# Reading a minibinder interface on rat lipocalin 11

The target was rat lipocalin 11, a member of a family of proteins built around a β-barrel.

Target sequence: MKGLLLLSMGLGLTWALQDQTNVPVAPYFVPEQVTGSWHTFKLAATDPSVVEEGDAYRCFMTGIVLLDNGTLNVTYLHREDGKCVEKFYIAEKTETPGRYTFDYQGKNFLTFMDVTEDYTIIDLESKVGSLIVTELHARSLSTSDVGWDYYFSHTCRRGISPLDIEDLSFSRECDTL

The starting design was a helical minibinder of 67 residues.

Starting sequence: DDDDEIEEAFYEVAKEKGYTFLKEVKSPIKWFIDEGGDPDDARDFAEEWVERRQRRRRRYRRRRRRR

The two are predicted to dock like this:
């Protein structure tokens, strides 16, 4: 029995039961494109609670460094005990350029779906709990609409309600560290 | 037509609530139409959409910091 589409009318894509092979990868991905400073603008998840204030996937990316063996050191801020703590994870490359794995609350699969000089869109899929998290990051704080259309449509395609997209563009939760 | 009614509802709600990021509004309009949303429900959905956007922004401005 294949999974049943319960929440989508027009796309035919099954949600929640899909593996990562359905997530498009940024064309012509080169890891140097994602290095440097980032600011997280949008977060959304199939379980919206995990991206709410104080929860495990409400993370504010600050930067990415490409390491010698092709892995990525991804730095972020996370609010713990009333203050923001700088943390990192190591994303290991896979056979597919633009797809990585890392450990955070279990095994996660990371896909860079789009990368431009101004923004990147990331799709995370947790192996434990079948959680999907979508992220929109930008180089500059100066615009809130960079990458929005693709991020929005992808997020909805993954079965996440547009009402549950968290807007971090104006959050100062972790800016003062 | 139904698409125009949906679009009108979203922009009317945005204007009523002072939501200024109108480029962001086009995406949920298109989504609501593509999902076959009922025009009679469009205003209620738009109100919830805008309210969630504005509630986050008002809270952030008033607080100005984290605990």
């Amino acid at each position: 029995m294949k999974g049943l589409l319960l929440l989508s009318m027009g796309l035919g894509l099954t949600w929640a039961l899909q593996d990562q092979t359905n997530v498009p990868v940024a064309p012509y991905f080169v890891p140097e494109q994602v290095t440097g400073s980032w600011h997280t603008f949008k977060l959304a998840a199939t379980d919206p609670s995990v991206v709410e204030e104080g929860d495990a996937y409400r993370c504010f990316m600050t930067g990415i460094v490409l390491l010698d063996n092709g892995t990525l050191n991804v730095t972020y801020l996370h609010r713990e005990d009333g203050k923001c703590v700088e943390k990192f994870y190591i994303a290991e490359k896979t056979e597919t350029p633009g797809r990585y794995t890392f450990d955070y609350q279990g095994k996660n699969f990371l896909t860079f779906m789009d990368v431009t000089e101004d923004y990147t869109i990331i799709d995370l899929e947790s192996k434990v709990g079948s959680l999907i998290v979508t992220e929109l990051h930008a180089r500059s704080l100066s615009t809130s609409d960079v990458g929005w259309d693709y991020y929005f449509s992808h997020t909805c395609r993954r079965g996440i309600s547009p009402l549950d997209i968290e807007d971090l563009s104006f959050s100062r939760e972790c800016d003062t560290l | 037509d139904d698409d125009d009614e949906i679009e009108e509802a979203f922009y009317e709600v945005a204007k009523e609530k002072g939501y200024t990021f109108l480029k962001e509004v086009k995406s949920p309009i298109k989504w609501f139409i593509d999902e076959g949303g009922d025009p009679d429900d469009a205003r209620d959905f738009a109100e919830e959409w805008v309210e969630r956007r504005q509630r986050r922004r008002r809270r952030y401005r008033r607080r100005r910091r984290r605990r």

The site combined a target helix carrying Trp148, Asp149, Phe152 and Cys156 with a loop stretch running from Ser161 to Arg172. The target's Lys42, on a strand, and Asp145, in a loop, lay alongside. The binder faced this surface mainly with its second and third helices.

All structures and outcomes here were computed, so each verdict is a prediction and not a measured affinity. A script chose the edits, and each variant was made from and compared with the working design, meaning the best one so far.

## 1. Pro28 to Thr

Pro28, in the binder's second helix, rested against the target's Phe152. With Thr in its place, predicted affinity was higher, and this variant became the working design.

Thr28 packed against the target's Pro162 instead. The binder's Lys23 gained contact with target Trp148, and its Arg53 formed a hydrogen bond to the Pro162 backbone, while its Glu24 and Ser27 lost hydrogen bonds to Trp148 and Asp149, respectively. Proline constrains a helix, so removing it may have let this one settle differently.

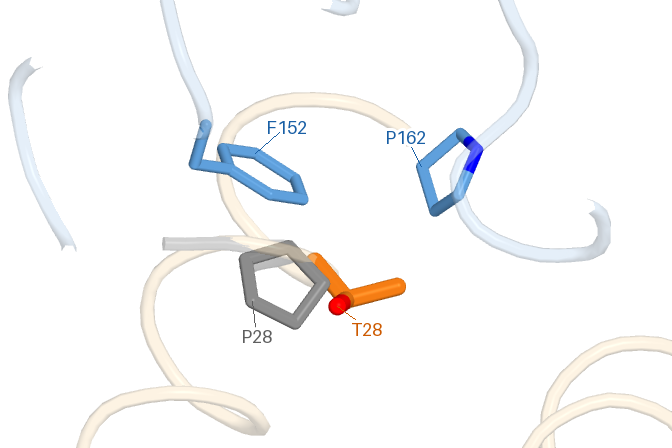
Pro28 to Thr, with the old side chain in gray, the new one in orange, and the target's Phe152 and Pro162 in blue. Only one of the repeated predictions is pictured each time, with dashes for its possible hydrogen bonds; only those that persist from model to model count as bonds in the text.

## 2. Trp31 to Gly and Arg52 to Ile

Trp31, in the second helix, covered the target's Phe152, Cys156 and Pro162. Arg52, in the third, lay against target Leu163, hydrogen-bonded to its backbone and formed a salt bridge with Asp164. Changing them to Gly and Ile left predicted affinity far lower.

The binder could not be placed reliably. Losing either the large ring or the polar contacts could have been responsible.

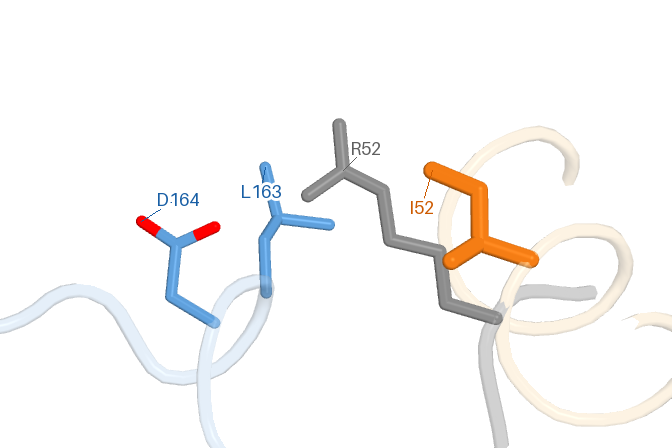
Arg52 to Ile, overlaid on the working design's pose, beside the target's Leu163 and Asp164.

## 3. Trp31 to Tyr and Glu48 to Asp

Tyr replaced Trp31 over the same hydrophobic patch, and Asp replaced Glu48, a third-helix residue touching the target's Leu163. Predicted affinity came out much lower.

Tyr31 kept tryptophan's partners, but Asp48 only grazed Leu163. Elsewhere, binder Arg57 approached target Asp167 and Lys42, and binder Tyr60 took over from Phe21 against target Phe170. Both new side chains were smaller and may have buried less surface, though their effects were not separated.

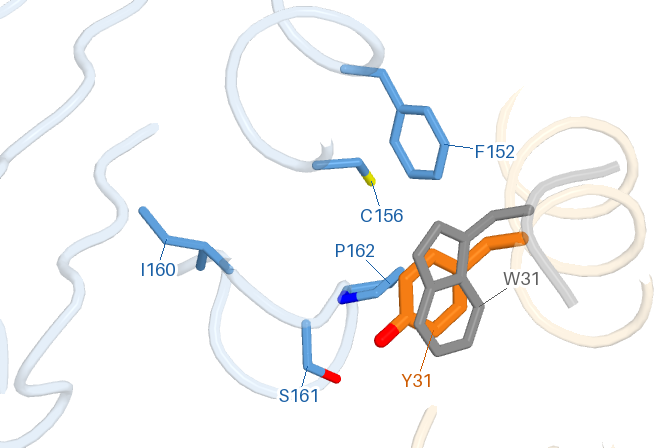
Trp31 to Tyr, with target residues including Phe152, Cys156 and Pro162.

## 4. Phe21 to Glu

Phe21, a binder loop residue leaning on the target's Phe170, became Glu. Predicted affinity was essentially unchanged, and the working design kept Phe.

Glu21 sat near the like-charged Asp145 of the target. That this was tolerated suggested the aromatic contact contributed little.

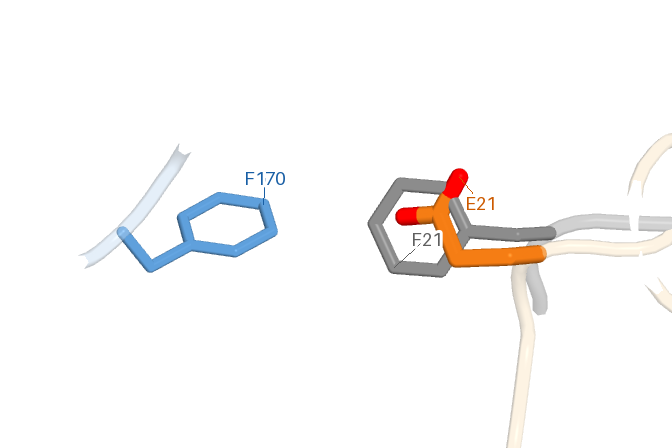
Phe21 to Glu, shown with the target's Phe170.

## 5. Ser27 to Lys and Arg53 to Asn

Ser27, in the second helix, nestled against the target's Trp148 and Phe152 and hydrogen-bonded to Trp148. Arg53, in the third, bonded to the target backbone at Pro162 and Ile165. The variant carrying Lys and Asn had far lower predicted affinity.

No dependable arrangement of the complex emerged. Lysine was plausibly too long for serine's place, but asparagine may also have fallen short of the target loop.

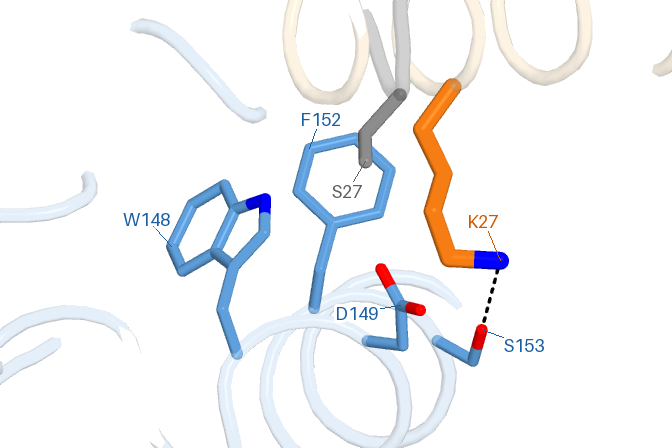
Ser27 to Lys near the target's Trp148, Asp149, Phe152 and Ser153.

## 6. Thr28 to Met and Arg53 to Leu

Met replaced the binder's Thr28, which touched target Pro162, and Leu replaced Arg53, which bonded to the target loop's backbone. Predicted affinity was substantially lower.

The binder shifted. Met28 reached both Phe152 and Pro162, Leu53 merely brushed target Asp167, and the binder's Trp49 lost contact with Pro162. A leucine side chain cannot form hydrogen bonds, which offered one explanation; the added bulk of methionine offered another.

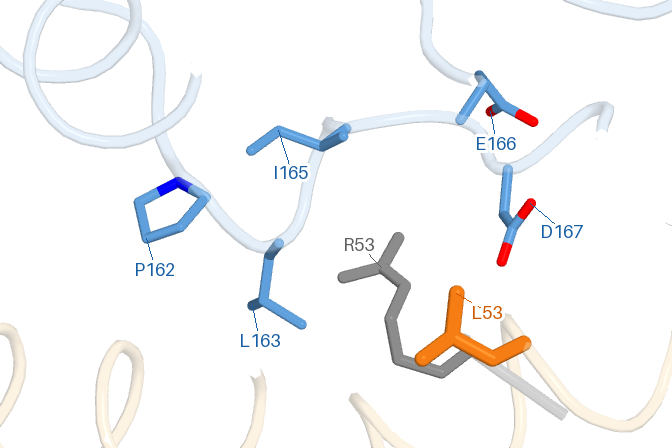
Arg53 to Leu along the target loop, including Pro162, Ile165 and Asp167.

## 7. Ser27 to His

The binder's Ser27, tucked against target Trp148 and Phe152, was changed to His. This edit alone made predicted affinity far lower.

The binder's position became uncertain. A likely reading was that a rigid ring did not fit where a small hydroxyl group had met the target's aromatic side chains.

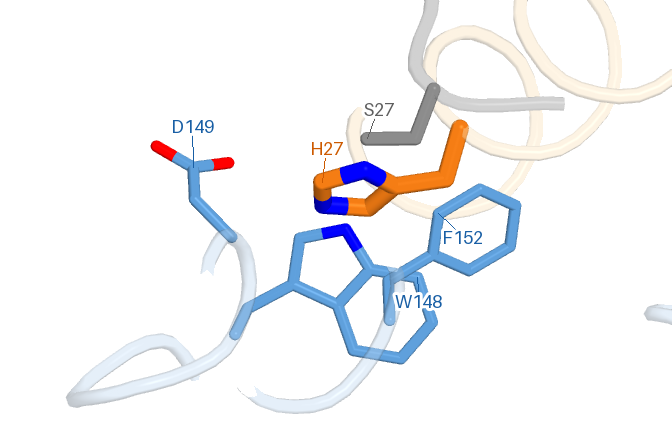
Ser27 to His, superimposed on the working design's pose, with the target's Trp148, Asp149 and Phe152.

## 8. Glu24 to Arg and Arg52 to Met

Glu24, in the second helix, formed a salt bridge with the target's Lys42, touched Trp148 and lay near the like-charged Asp167. It became Arg, while Arg52, the binder's partner for Leu163 and Asp164, became Met. The result was a much lower predicted affinity.

There was no trustworthy complex to inspect. One edit reversed a charge and the other removed one, so either may have spoiled the electrostatic match.

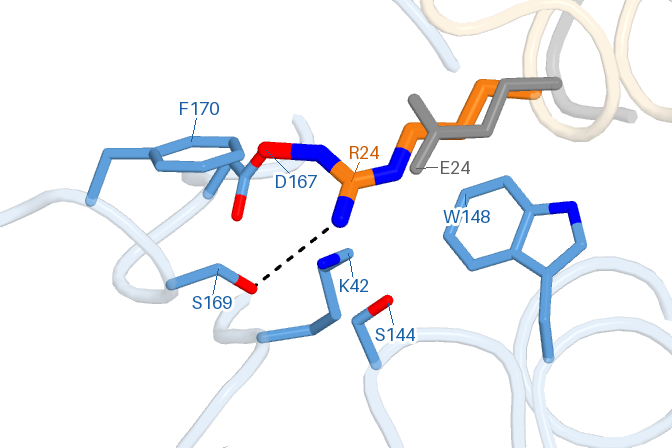
Glu24 to Arg among target residues including Lys42, Trp148 and Asp167.

## 9. Glu24 to Asp

This edit shortened the binder's Glu24, between target Lys42 and Trp148, while preserving its charge. Predicted affinity stayed about level, and the edit was not carried forward.

Asp24 still touched Trp148 but no longer bridged to Lys42 or lay close to Asp167. Binder Phe21 moved from target Phe170 to Asp145 and Trp148, and binder Ser27 lost its packing against Trp148. The salt bridge therefore seemed dispensable, perhaps because a repulsion disappeared with it.

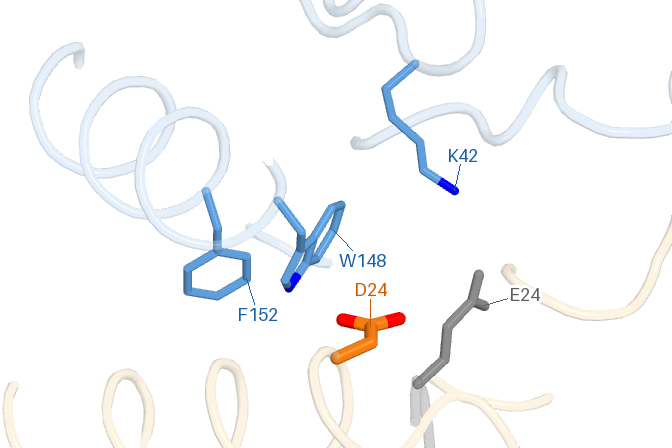
Glu24 to Asp beside the target's Lys42, Trp148 and Phe152.

## 10. Glu24 to Asp and Arg52 to Tyr

The same shortening next to target Lys42 was combined with Tyr in place of binder Arg52, which engaged Leu163 and Asp164. Together they gave far lower predicted affinity.

The variant found no convincing placement. Since Asp24 alone had been tolerated, suspicion fell on Tyr52, which could not reproduce arginine's salt bridge, although the edits might have interacted.

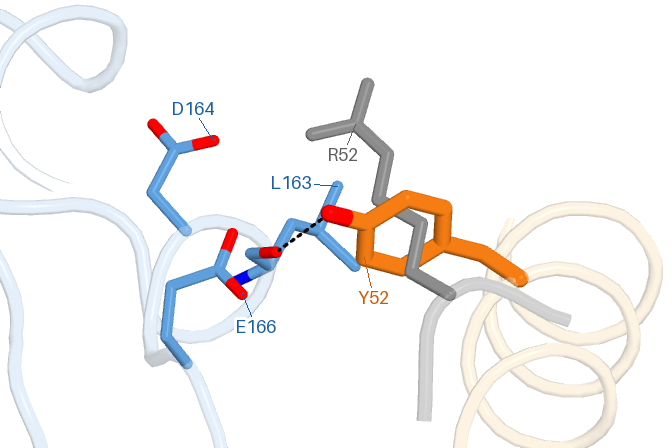
Arg52 to Tyr with the target's Leu163, Asp164 and Glu166.

## 11. Glu24 to Arg and Arg53 to Ala

The binder's Glu24, paired with target Lys42, became Arg, and its Arg53, bonded to the backbone of Pro162 and Ile165, became Ala. Predicted affinity was lower by a wide margin.

In a shifted complex, Arg24 kept contact with Trp148 and made salt bridges to target Asp145 and Asp167, but sat near the positive Lys42. Ala53 made no consistent contact, and binder Lys23 left Trp148. The new salt bridges apparently could not offset the repulsion, the missing backbone bonds, or both.

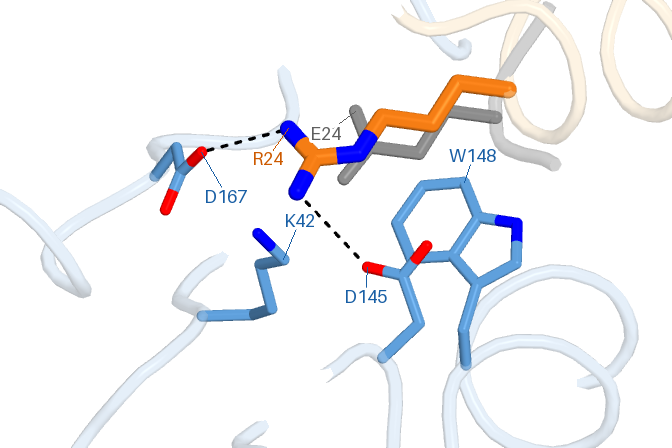
Glu24 to Arg amid the target's Lys42, Asp145, Trp148 and Asp167.

## 12. Glu24 to Trp

Trp was substituted for the binder's Glu24, next to target Lys42 and Trp148. Much lower predicted affinity followed.

The modelled complex was too uncertain to assign contacts. Tryptophan removed the negative charge and added considerable bulk, and either change may have outweighed any benefit of an aromatic neighbor.

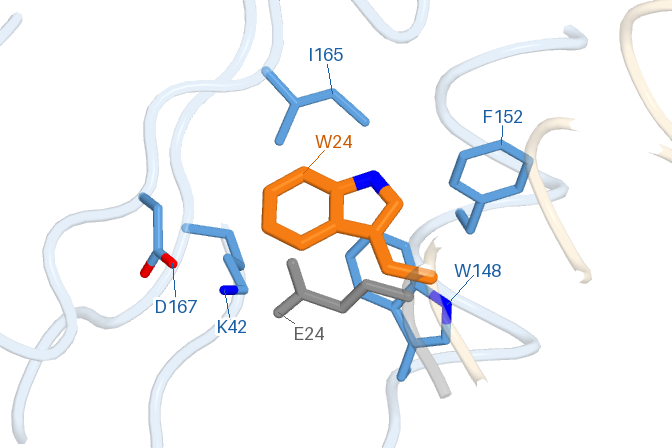
Glu24 to Trp, with target residues including Lys42, Trp148 and Phe152.

## 13. Ser27 to Asp

The binder's Ser27, which contacted target Trp148 and Phe152, was exchanged for Asp. Predicted affinity ended up far lower.

Asp27 retained the hydrogen bond to Trp148 and the packing against Phe152, but brought a negative charge close to target Asp149. Binder Arg53 also lost its bond to Pro162. Repulsion, along with the cost of partly burying a carboxylate, was the probable cause.

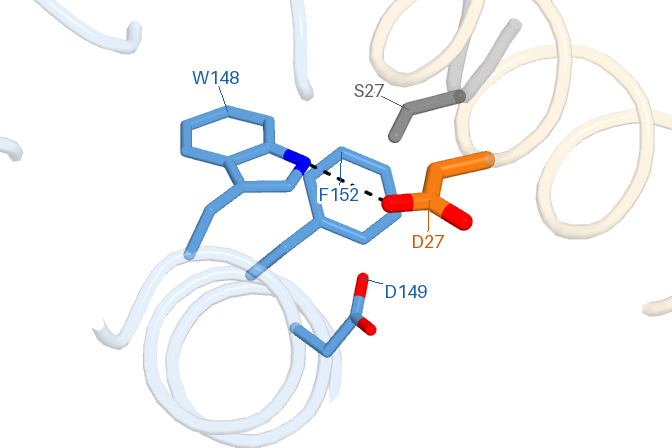
Ser27 to Asp facing the target's Trp148, Asp149 and Phe152.

## 14. Trp31 to Leu

Leu replaced the binder's Trp31, which spanned target Phe152, Cys156 and Pro162. This variant's predicted affinity was much lower.

No well-defined binding position remained. Hydrophobic character alone seemed insufficient here, and the patch probably needed the broad, flat face of tryptophan.

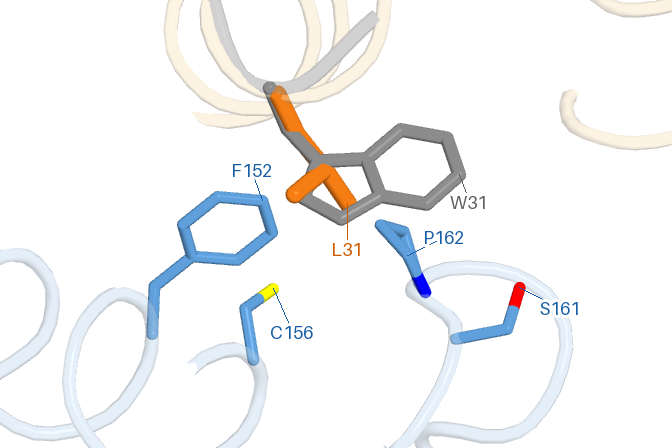
Trp31 to Leu, laid onto the working design's pose, with the target's Phe152, Cys156, Ser161 and Pro162.

## 15. Lys23 to Arg and Glu24 to Asn

In the second helix, Lys23 lay against the target's Asp145 and Trp148, and Glu24 paired with target Lys42. With Arg and Asn at these positions, predicted affinity was sharply lower.

The binder's placement was again unreliable. Asn resembles the tolerated Asp but is neutral, which hinted that charge mattered at position 24. However, Arg23 was never tested alone and could have contributed.

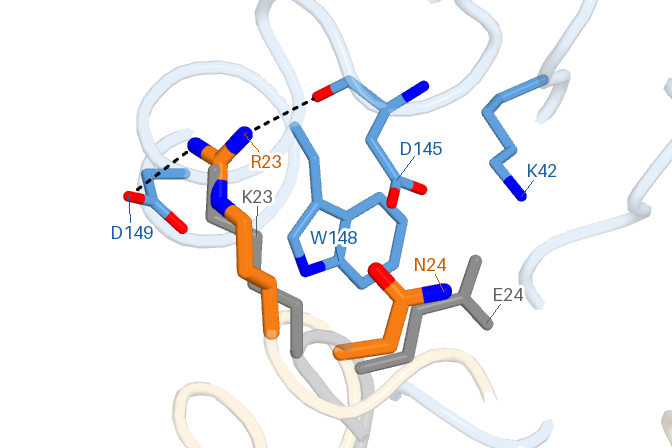
Lys23 to Arg and Glu24 to Asn near the target's Lys42, Asp145, Trp148 and Asp149.

## 16. Thr28 to Phe and Trp31 to Leu

The binder's Thr28 and Trp31, about a helical turn apart, both touched target Pro162. They became Phe and Leu, and predicted affinity was far lower.

No credible interface was obtained. Leu31 had produced a similar result alone, so a ring at position 28 evidently did not stand in for the tryptophan.

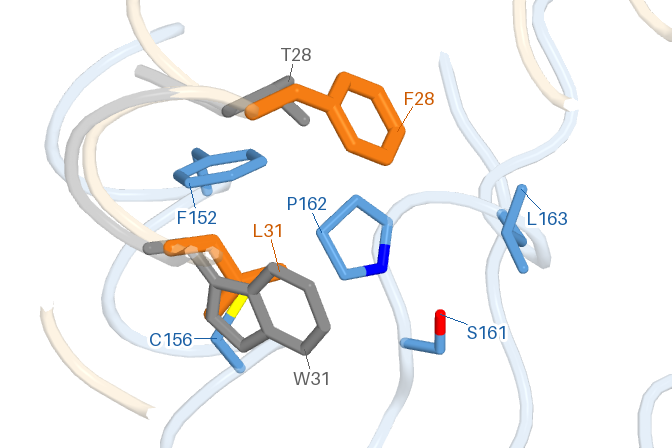
Thr28 to Phe and Trp31 to Leu, overlaid on the working design's pose, with target residues including Phe152, Cys156 and Pro162.

## 17. Glu24 to Arg

Here the only edit was Arg for the binder's Glu24, the neighbor of target Lys42 and Trp148. Predicted affinity proved much lower.

The new contacts could not be read with confidence. This edit was thus enough to cause a large loss, plausibly by putting a long, positive side chain beside Lys42. Variants 8 and 11 consequently said little about their accompanying edits.

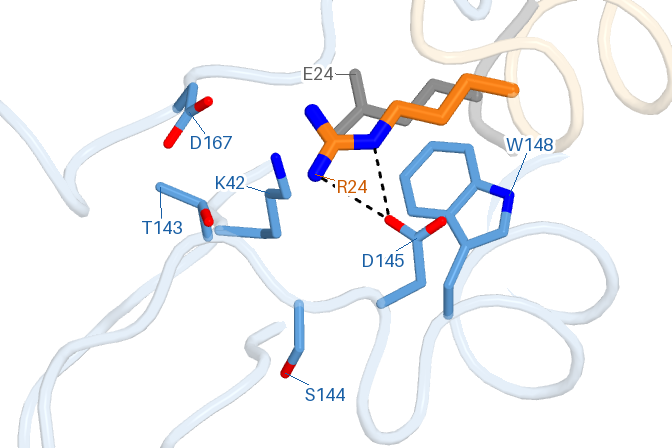
Glu24 to Arg, with target residues including Lys42, Asp145, Trp148 and Asp167.

## 18. Trp49 to Tyr and Arg53 to Gln

In the third helix, Trp49 rested on the target's Pro162 and Leu163, and Arg53 bonded to the backbone of Pro162 and Ile165. Replacing them with Tyr and Gln gave higher predicted affinity, and both edits entered the working design.

Tyr49 kept the same partners, and Gln53 kept the bond to Ile165. The binder shifted, and its Arg56 gained hydrogen bonds to the backbone of Leu163 and Ile165, although its Arg57 came near the target's positive Lys42. The smaller side chains may have seated the helix better against the loop, but neither edit could be credited separately.

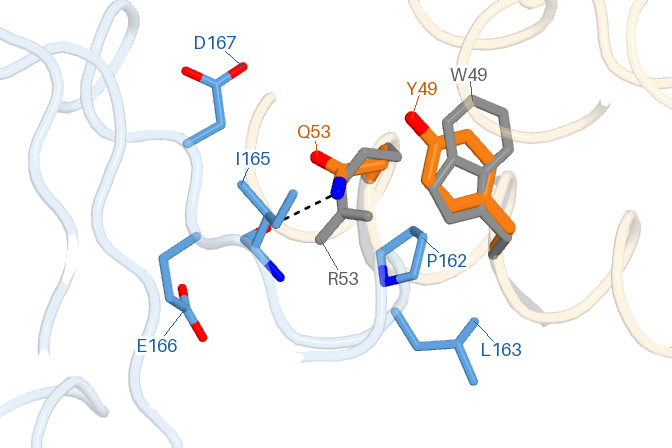
Trp49 to Tyr and Arg53 to Gln beside the target's Pro162, Leu163, Ile165, Glu166 and Asp167.

## The final design and what the target wants

Variant 18 was the best overall. It carried Pro28 to Thr, Trp49 to Tyr and Arg53 to Gln, and its predicted affinity was far higher than the starting design's, with a confidently modelled interface.

Final sequence: DDDDEIEEAFYEVAKEKGYTFLKEVKSTIKWFIDEGGDPDDARDFAEEYVERQQRRRRRYRRRRRRR

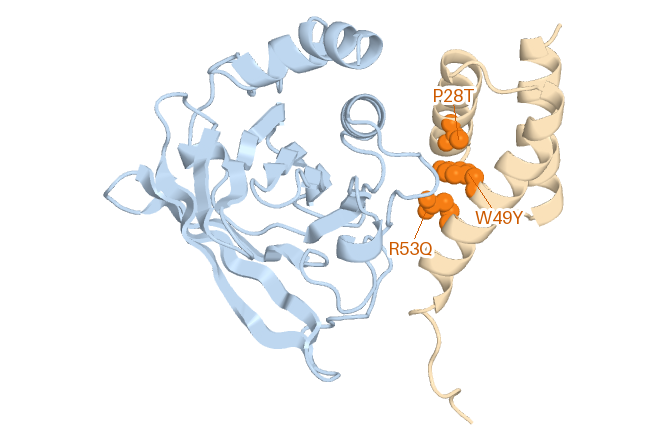
The final complex, with the target in pale blue, the binder in pale orange and the side chains changed from the start as orange spheres.

On the binder's second helix, the predictions favored tryptophan at 31 over the target's Phe152, Cys156 and Pro162, and a small, neutral serine at 27 against Trp148. They preferred threonine to proline at 28, and accepted either Glu or Asp at 24. Loop position 21 appeared more forgiving.

On the third helix, they favored an aromatic residue at 49 against target Pro162 and Leu163, with long hydrogen-bond donors at 52, 53 and 56 reaching the target loop's backbone. Arg52 and Arg56 also paired with target Asp164 and Glu166. This evidence was less direct, because positions 49, 52 and 53 changed only in combinations and 56 was never edited.

The clearest things to avoid, by these predictions, were shrinking the binder's Trp31, adding bulk or negative charge at 27, and placing a large aromatic or positive side chain at 24.